Designing a minibinder against glutaredoxin

The glutaredoxin surface covered by this minibinder runs from a loop bearing a tryptophan and a proline, past a strand, to a helical region where nonpolar side chains lie among glutamates.

The target sequence is: MNSQWKSKIEEDVKNNEIMVYMRGSPQAPRCGFSAKVIRTLNELGRPFKSDDMDSDPELWSTLKEMNNWPTSPQIFIKGEFIGGCDIFVEMFQSGELHEKLGLQK

The 82-residue starting binder is: PSIEEIKNMSYEEKKKAITNAKSVKELEIIAKALEEGFTEELKKEYQEVLNKIKENGLSEEQQIAEIMQKLYLLLYRIRRRQ

In silico complex, binder last:
Amino acid sequence: MNSQWKSKIEEDVKNNEIMVYMRGSPQAPRCGFSAKVIRTLNELGRPFKSDDMDSDPELWSTLKEMNNWPTSPQIFIKGEFIGGCDIFVEMFQSGELHEKLGLQK
Amino acid sequence: PSIEEIKNMSYEEKKKAITNAKSVKELEIIAKALEEGFTEELKKEYQEVLNKIKENGLSEEQQIAEIMQKLYLLLYRIRRRQ
């Protein structure tokens, strides 16, 4: 496991209410799952930080090792690993995401 | 872990069991432990994943990924109903 990436991931997850590891960027998502998460985040309207898992193969391998999660995107809220696109979108649609973030739907 | 041991786990412990599984067999044991919470709709969704695996001839790594993601979501849905 790459210790520099592990430390950076832990820092970003701790310091950002919403942290998203995606393929591409919020302005140019490179896969449909990443694009759907970004559209959902834009509708939610809360600040988030992202990092492109394709920018460095060691980032991708470190995330998979840390979370034992096989796919992108990988989403953290208030330091907690939530999962991928399907669970995140479902939390948004149900209102649970709003409750977790202290928002009104 | 046995089916009974998994049934007695907390929601967070069950999530960890799913993500720590190293084989399809381990995931199937977890699935059996979760079956008590499956509605007919959730049973159908899980069966569709199993059918997709069989039809597409997926490698074991690919099968683990598919089953893990589905069980993780189904566990979340079961918790929400409670």

None of these binders has been made or tested, so all structures and binding effects are predictions.

The binder's fifth helix supplies most of the starting interface. Its Ala65, Met68, Gln69 and Tyr72 meet the target loop around Trp69 and Pro70. Its Tyr72, Leu73 and Tyr76 cover target Ile87, and its arginines pair with target Glu90 and Glu96. Each mutant changes the binder and is compared with the reference, the best design so far, which is initially the starting binder.

Would tyrosine 72 to glycine be worth keeping? No, predicted binding declines. Tyr72 lies against target Trp69 and Ile87, whereas the glycine mutant cannot be placed reliably on the target. Losing the ring probably removes a nonpolar link between the target's loop and helix, and glycine may also loosen the binder's own helix.

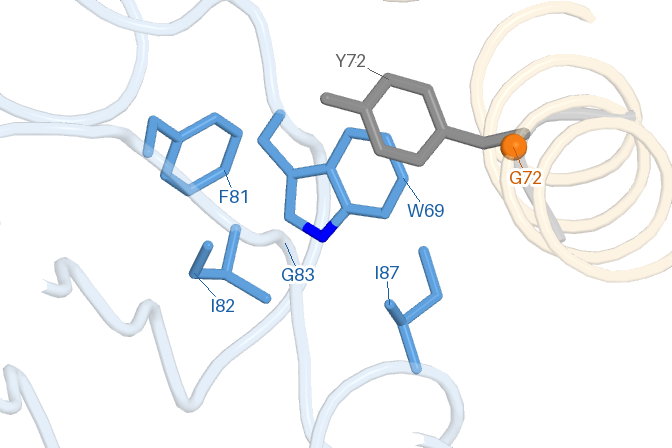
Tyrosine 72 to glycine, with the old side chain in gray, the new residue in orange, and target Trp69, Phe81, Ile82, Gly83 and Ile87 in blue. The close-ups each come from a single predicted structure, whose polar contacts are dashed; the text follows the consensus of the predictions, so the two can differ.

Is leucine 42 to aspartate likely to reinforce the interaction? Yes, the predicted gain is large. Neither residue makes a lasting target contact from this position in the fourth helix. Elsewhere, binder Leu73 gains contact with target Asp86 and Glu90, and binder Tyr76 gains a hydrogen bond to target Ser94. The fifth helix may settle better, although the contacts do not show how aspartate would cause that. This mutant becomes the reference.

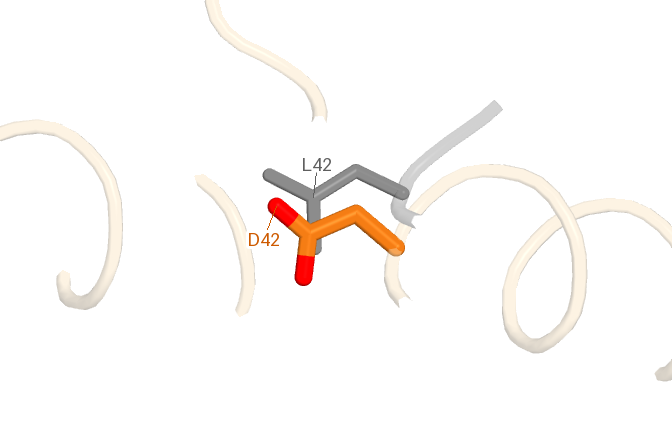
Leucine 42 to aspartate, with no target residue near enough to be drawn.

Is arginine 77 to threonine affinity-enhancing, affinity-reducing or neutral? It is predicted to be strongly affinity-reducing. Arg77 rests against target Glu90 and forms a salt bridge with it. Threonine still touches the glutamate but cannot pair with its charge, which suggests that contact alone is not enough here.

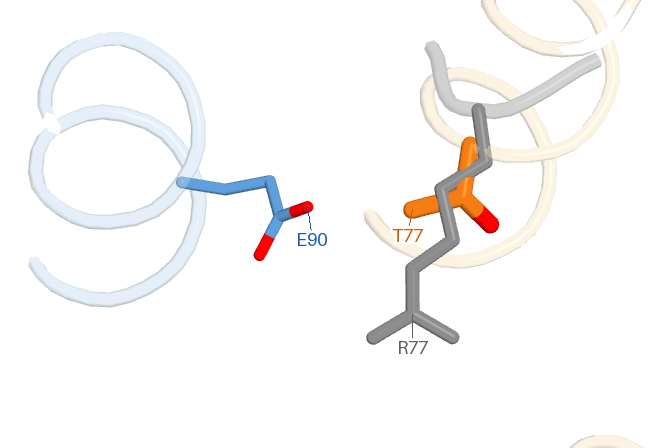
Arginine 77 to threonine, beside target Glu90.

Which way does affinity move with alanine 65 to valine? Downward, in the prediction. Both residues touch target Pro70, but with valine, binder Gln69 no longer rests against target Thr71. The branched side chain may shift the fit against the loop, and it is also less suited to a helix than alanine.

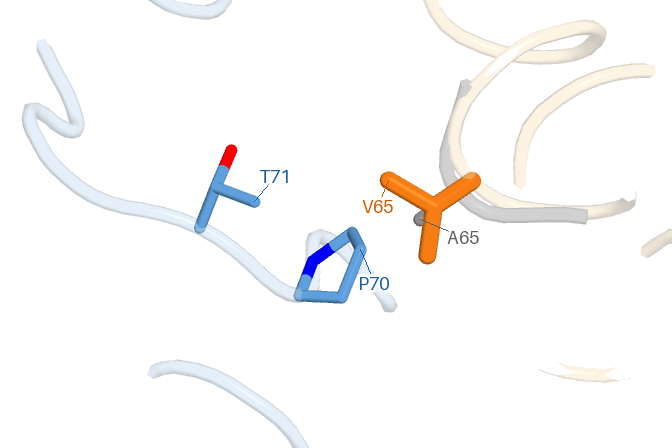
Alanine 65 to valine, near target Pro70 and Thr71.

Does the methionine 68 to aspartate mutant retain less affinity than the reference? Yes, it is predicted to retain far less. Met68 leans on target Trp69, while aspartate finds no stable partner. A short, charged side chain seems a poor substitute for a flexible, nonpolar one beside the tryptophan ring.

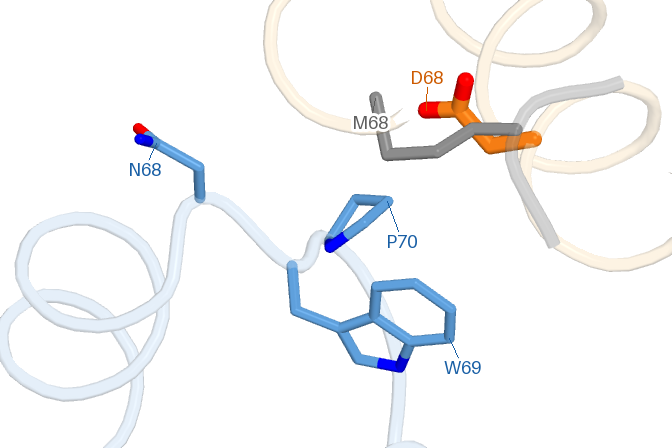
Methionine 68 to aspartate, with target Asn68, Trp69 and Pro70.

If alanine 65 to serine were adopted, would it be worth keeping? No, modelled binding weakens. Serine keeps the contact with target Pro70, and binder Thr19 gains one with target Asn68, but binder Gln69 loses its hydrogen bond to target Thr71. Serine adds little bulk, so the cost may come from putting a polar hydroxyl against the nonpolar proline ring.

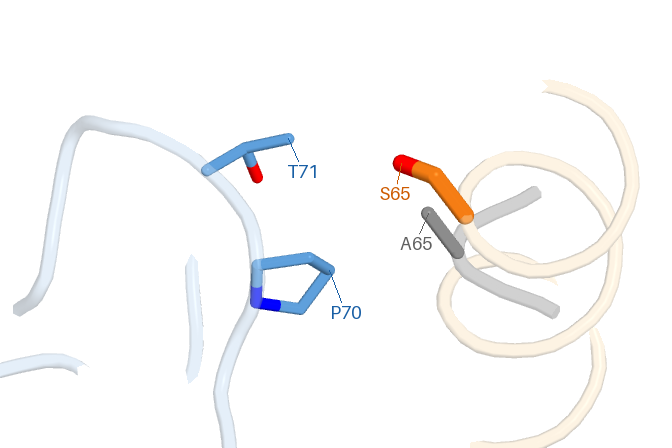
Alanine 65 to serine, near target Pro70 and Thr71.

Is the interaction likely to be reinforced by methionine 68 to arginine? No, it is predicted to be badly undermined. Arginine touches target Pro70 in place of Trp69. Binder Thr19 also leaves that tryptophan for target Asn68, which loses its hydrogen bond to binder Asn20. Binder Tyr72 gains contact with target Pro70, and binder Glu12 no longer sits near the like charge of target Glu80, but uncovering the tryptophan apparently outweighs these benefits.

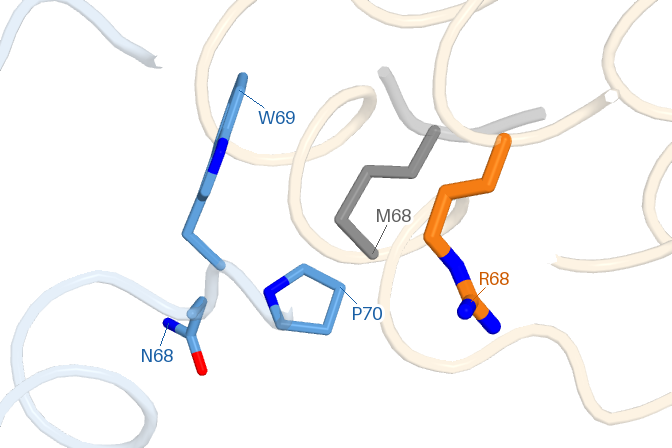
Methionine 68 to arginine, with target Asn68, Trp69 and Pro70.

Does glutamine 69 to glutamate count as enhancing, reducing or neutral? Neutral, as computed affinity is about the same. Glutamate keeps the contact with target Trp69 and the hydrogen bond to target Thr71, though it lies less closely against the threonine. Its similar shape probably lets it do much the same job. The reference keeps glutamine.

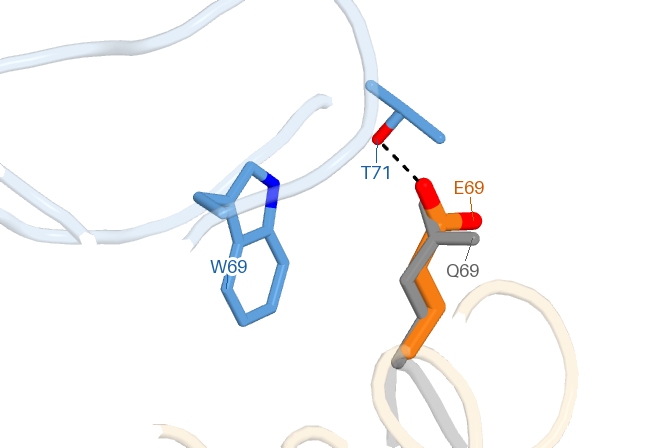
Glutamine 69 to glutamate, beside target Trp69 and Thr71.

In which direction does arginine 79 to serine move affinity? Sharply downward, by prediction. Arg79 forms a salt bridge with target Glu96, and with serine the binder's position on the target becomes uncertain. A long, positive side chain may matter near this acidic patch, but there is no dependable structure to confirm the cause.

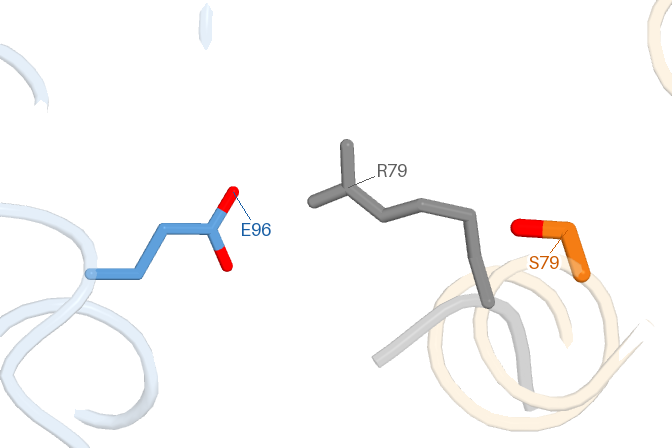
Arginine 79 to serine, with target Glu96.

Does tyrosine 76 to lysine leave less affinity than the reference has? Yes, predicted affinity is lower. Tyr76 spreads over target Ile87, Glu90, Met91 and Glu96 and hydrogen bonds to Ser94 and Glu96. Lysine gives up those hydrogen bonds and the Glu90 contact. It and binder Arg80 form salt bridges to target Glu96, while binder Arg79 loses its own and binder Leu73 leaves target Asp86. The new charge pairs seem not to make up for the ring and its hydroxyl.

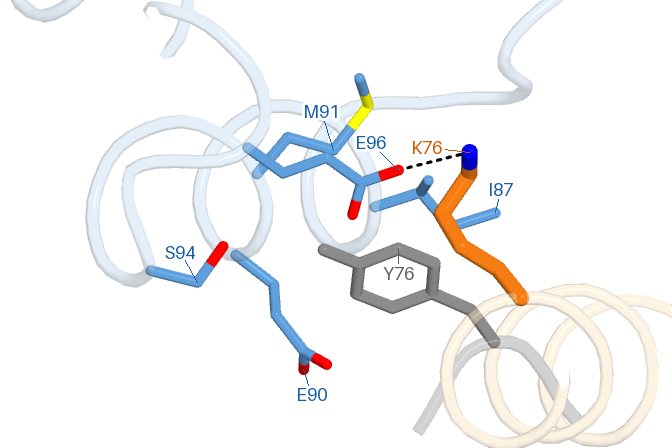
Tyrosine 76 to lysine, among target Ile87, Glu90, Met91, Ser94 and Glu96.

Would glutamine 69 to proline be worth adopting? Yes, predicted binding improves greatly. Glutamine touches target Trp69 and hydrogen bonds to Thr71, whereas proline sits against target Trp69 and Pro70. The Thr71 bond disappears, as does the bond from binder Asn20 to target Asn68. Proline often disrupts helices, but here its compact, nonpolar ring may fit the loop well enough to outweigh the costs. The new reference carries both Asp42 and Pro69.

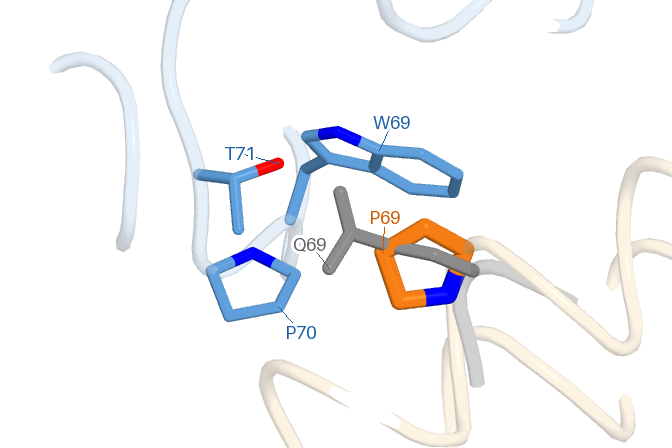
Glutamine 69 to proline, beside target Trp69, Pro70 and Thr71.

Is methionine 68 to tyrosine likely to strengthen the interaction? No, it is expected to weaken it greatly. Met68 now touches target Trp69 and Pro70. Tyrosine keeps both, reaches target Asn68 and hydrogen bonds to the backbone of Asn67 and Asn68. Binder Arg80 gains a salt bridge to target Glu90, while binder Thr19 trades its contact with target Trp69 for a backbone hydrogen bond to Asn68. The added contacts do not explain the decline, though the rigid ring may disturb the fit around the tryptophan.

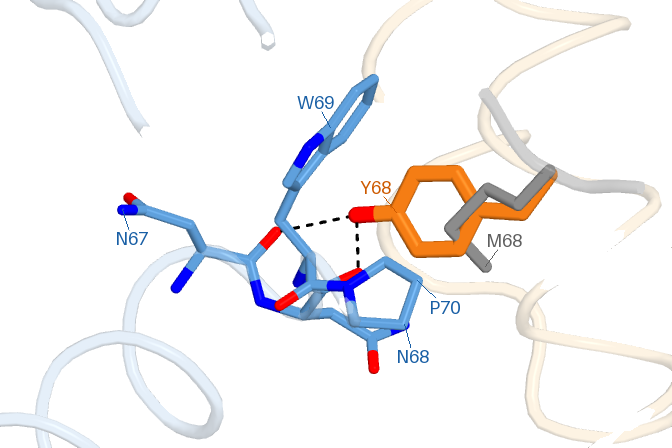
Methionine 68 to tyrosine, with target Asn67, Asn68, Trp69 and Pro70.

How should the effect of alanine 65 to histidine be classified? As strongly affinity-reducing, in the prediction. Histidine touches target Pro70 just as alanine does, so the contacts offer no explanation. Its large, polar ring may be hard to accommodate so near the loop.

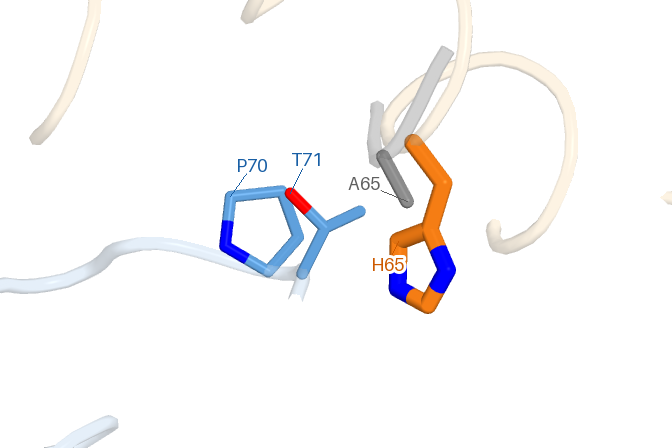
Alanine 65 to histidine, near target Pro70 and Thr71.

Where does affinity go with arginine 79 to lysine? It is predicted to stay about level. Arginine's salt bridge with target Glu96 is lost, and lysine makes no persistent target contact, so that bridge appears dispensable. Given the result with serine, what matters may be positive charge near the acidic surface, or a long side chain that supports the helix. The reference keeps arginine.

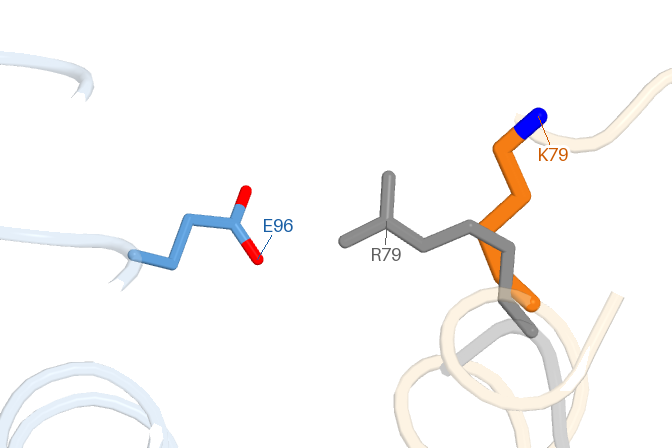
Arginine 79 to lysine, with target Glu96.

Does the tyrosine 76 to arginine mutant hold less affinity than the reference? Yes, far less is predicted. Arginine touches target Met91 and forms a salt bridge with Glu96, but lacks tyrosine's contacts with target Ile87, Glu90 and Ser94. Binder Arg79 loses its salt bridge and binder Leu73 leaves target Asp86, although binder Asn20 regains its bond to target Asn68. As with lysine, charge seems unable to replace a broad aromatic face.

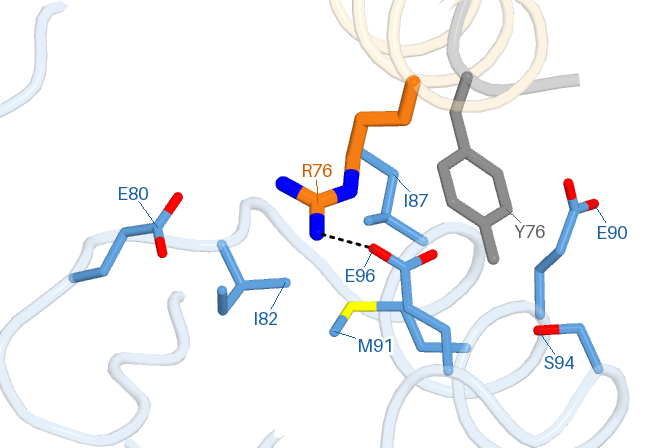
Tyrosine 76 to arginine, among target residues including Ile87, Glu90, Met91, Ser94 and Glu96.

Would alanine 65 to asparagine be a change to keep? No, computed binding falls steeply. The contact with target Pro70 remains and binder Asn20 gains a hydrogen bond to target Asn68, but binder Met68 comes away from target Trp69. The larger, polar amide may unsettle the neighboring nonpolar contacts.

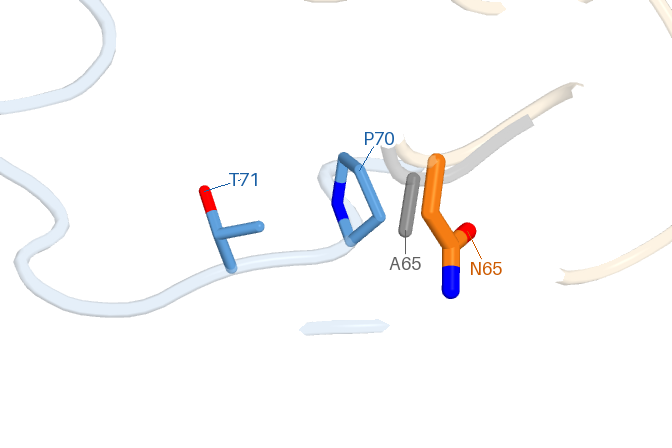
Alanine 65 to asparagine, near target Pro70 and Thr71.

Is threonine 19 to methionine likely to reinforce binding? No, predicted binding is left much as it is. From the second helix, Thr19 touches target Trp69. Methionine also reaches target Phe81, and binder Tyr72 gains a hydrogen bond to the backbone of target Ile82. These additions bring no clear benefit, so the reference keeps threonine.

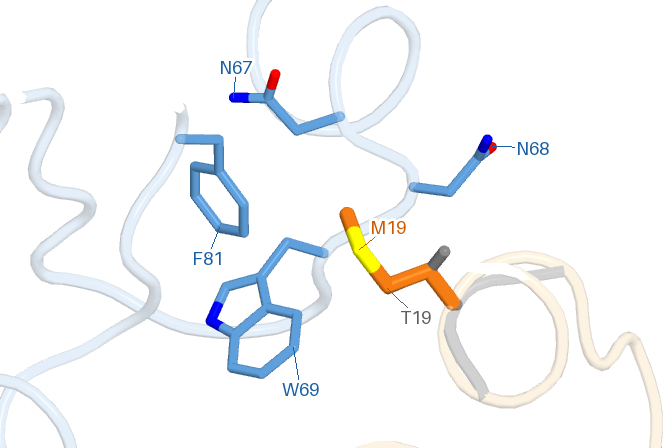
Threonine 19 to methionine, with target Asn67, Asn68, Trp69 and Phe81.

Is alanine 65 to aspartate enhancing, reducing or neutral? It is predicted to reduce affinity. Aspartate still meets target Pro70, but binder Met68 loses its contact with that proline. This again suggests a preference for a small, nonpolar residue, though the contacts do not establish why aspartate costs less than asparagine.

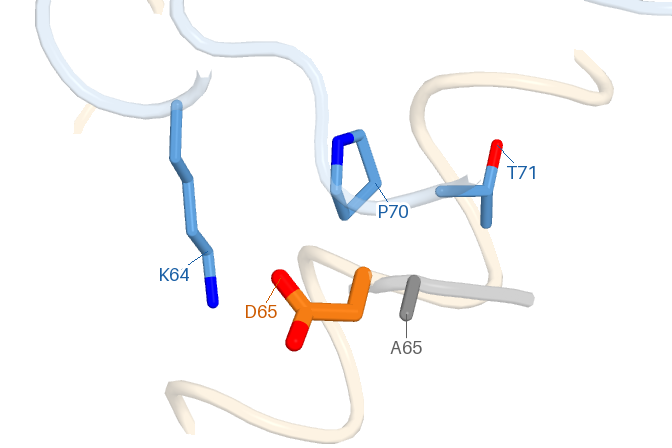
Alanine 65 to aspartate, near target Lys64, Pro70 and Thr71.

Which way does arginine 77 to tyrosine shift affinity? Downward, as modelled. Tyrosine stays against target Glu90 and replaces the salt bridge with a hydrogen bond. That bond may soften the loss, since threonine makes none, but neither neutral residue appears to match a positive partner for the glutamate.

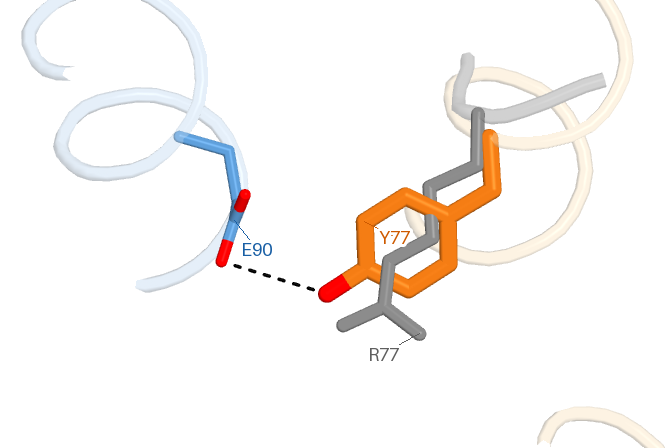
Arginine 77 to tyrosine, beside target Glu90.

The best design combines leucine 42 to aspartate with glutamine 69 to proline. It is predicted to bind far better than the starting binder, and its interface is modelled with confidence.

Its sequence is: PSIEEIKNMSYEEKKKAITNAKSVKELEIIAKALEEGFTEEDKKEYQEVLNKIKENGLSEEQQIAEIMPKLYLLLYRIRRRQ

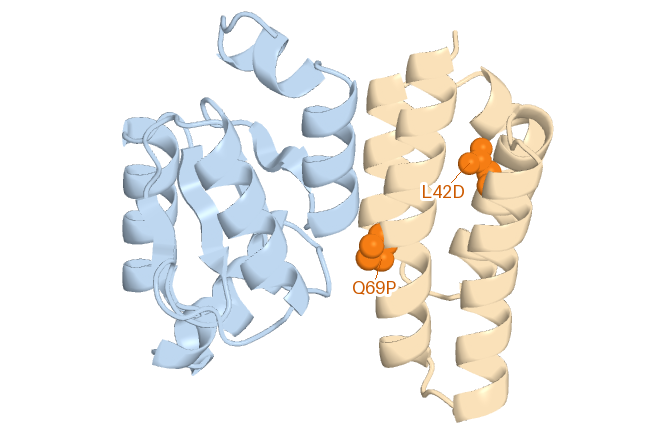
The final complex, with the target in pale blue, the binder in pale orange, and the changed side chains, Asp42 and Pro69, as orange spheres.

Against the target's Trp69 and Pro70 loop, the predictions favor a close, nonpolar fit: small alanine at binder position 65, flexible methionine at 68 and compact proline at 69. Further along the helix, they favor tyrosines at 72 and 76, which join binder Leu73 in covering target Ile87. Near the target's acidic Glu90 and Glu96, they favor arginine at binder position 77 and either arginine or lysine at 79. Away from the interface, aspartate is preferred to leucine at 42, for reasons that remain unclear.

The predictions argue against added bulk or polarity at binder position 65, charge or a tyrosine ring at 68, removing the rings at 72 and 76, and giving up positive charge at 77 or 79. They reward a good fit over the target's nonpolar side chains more consistently than extra hydrogen bonds or salt bridges.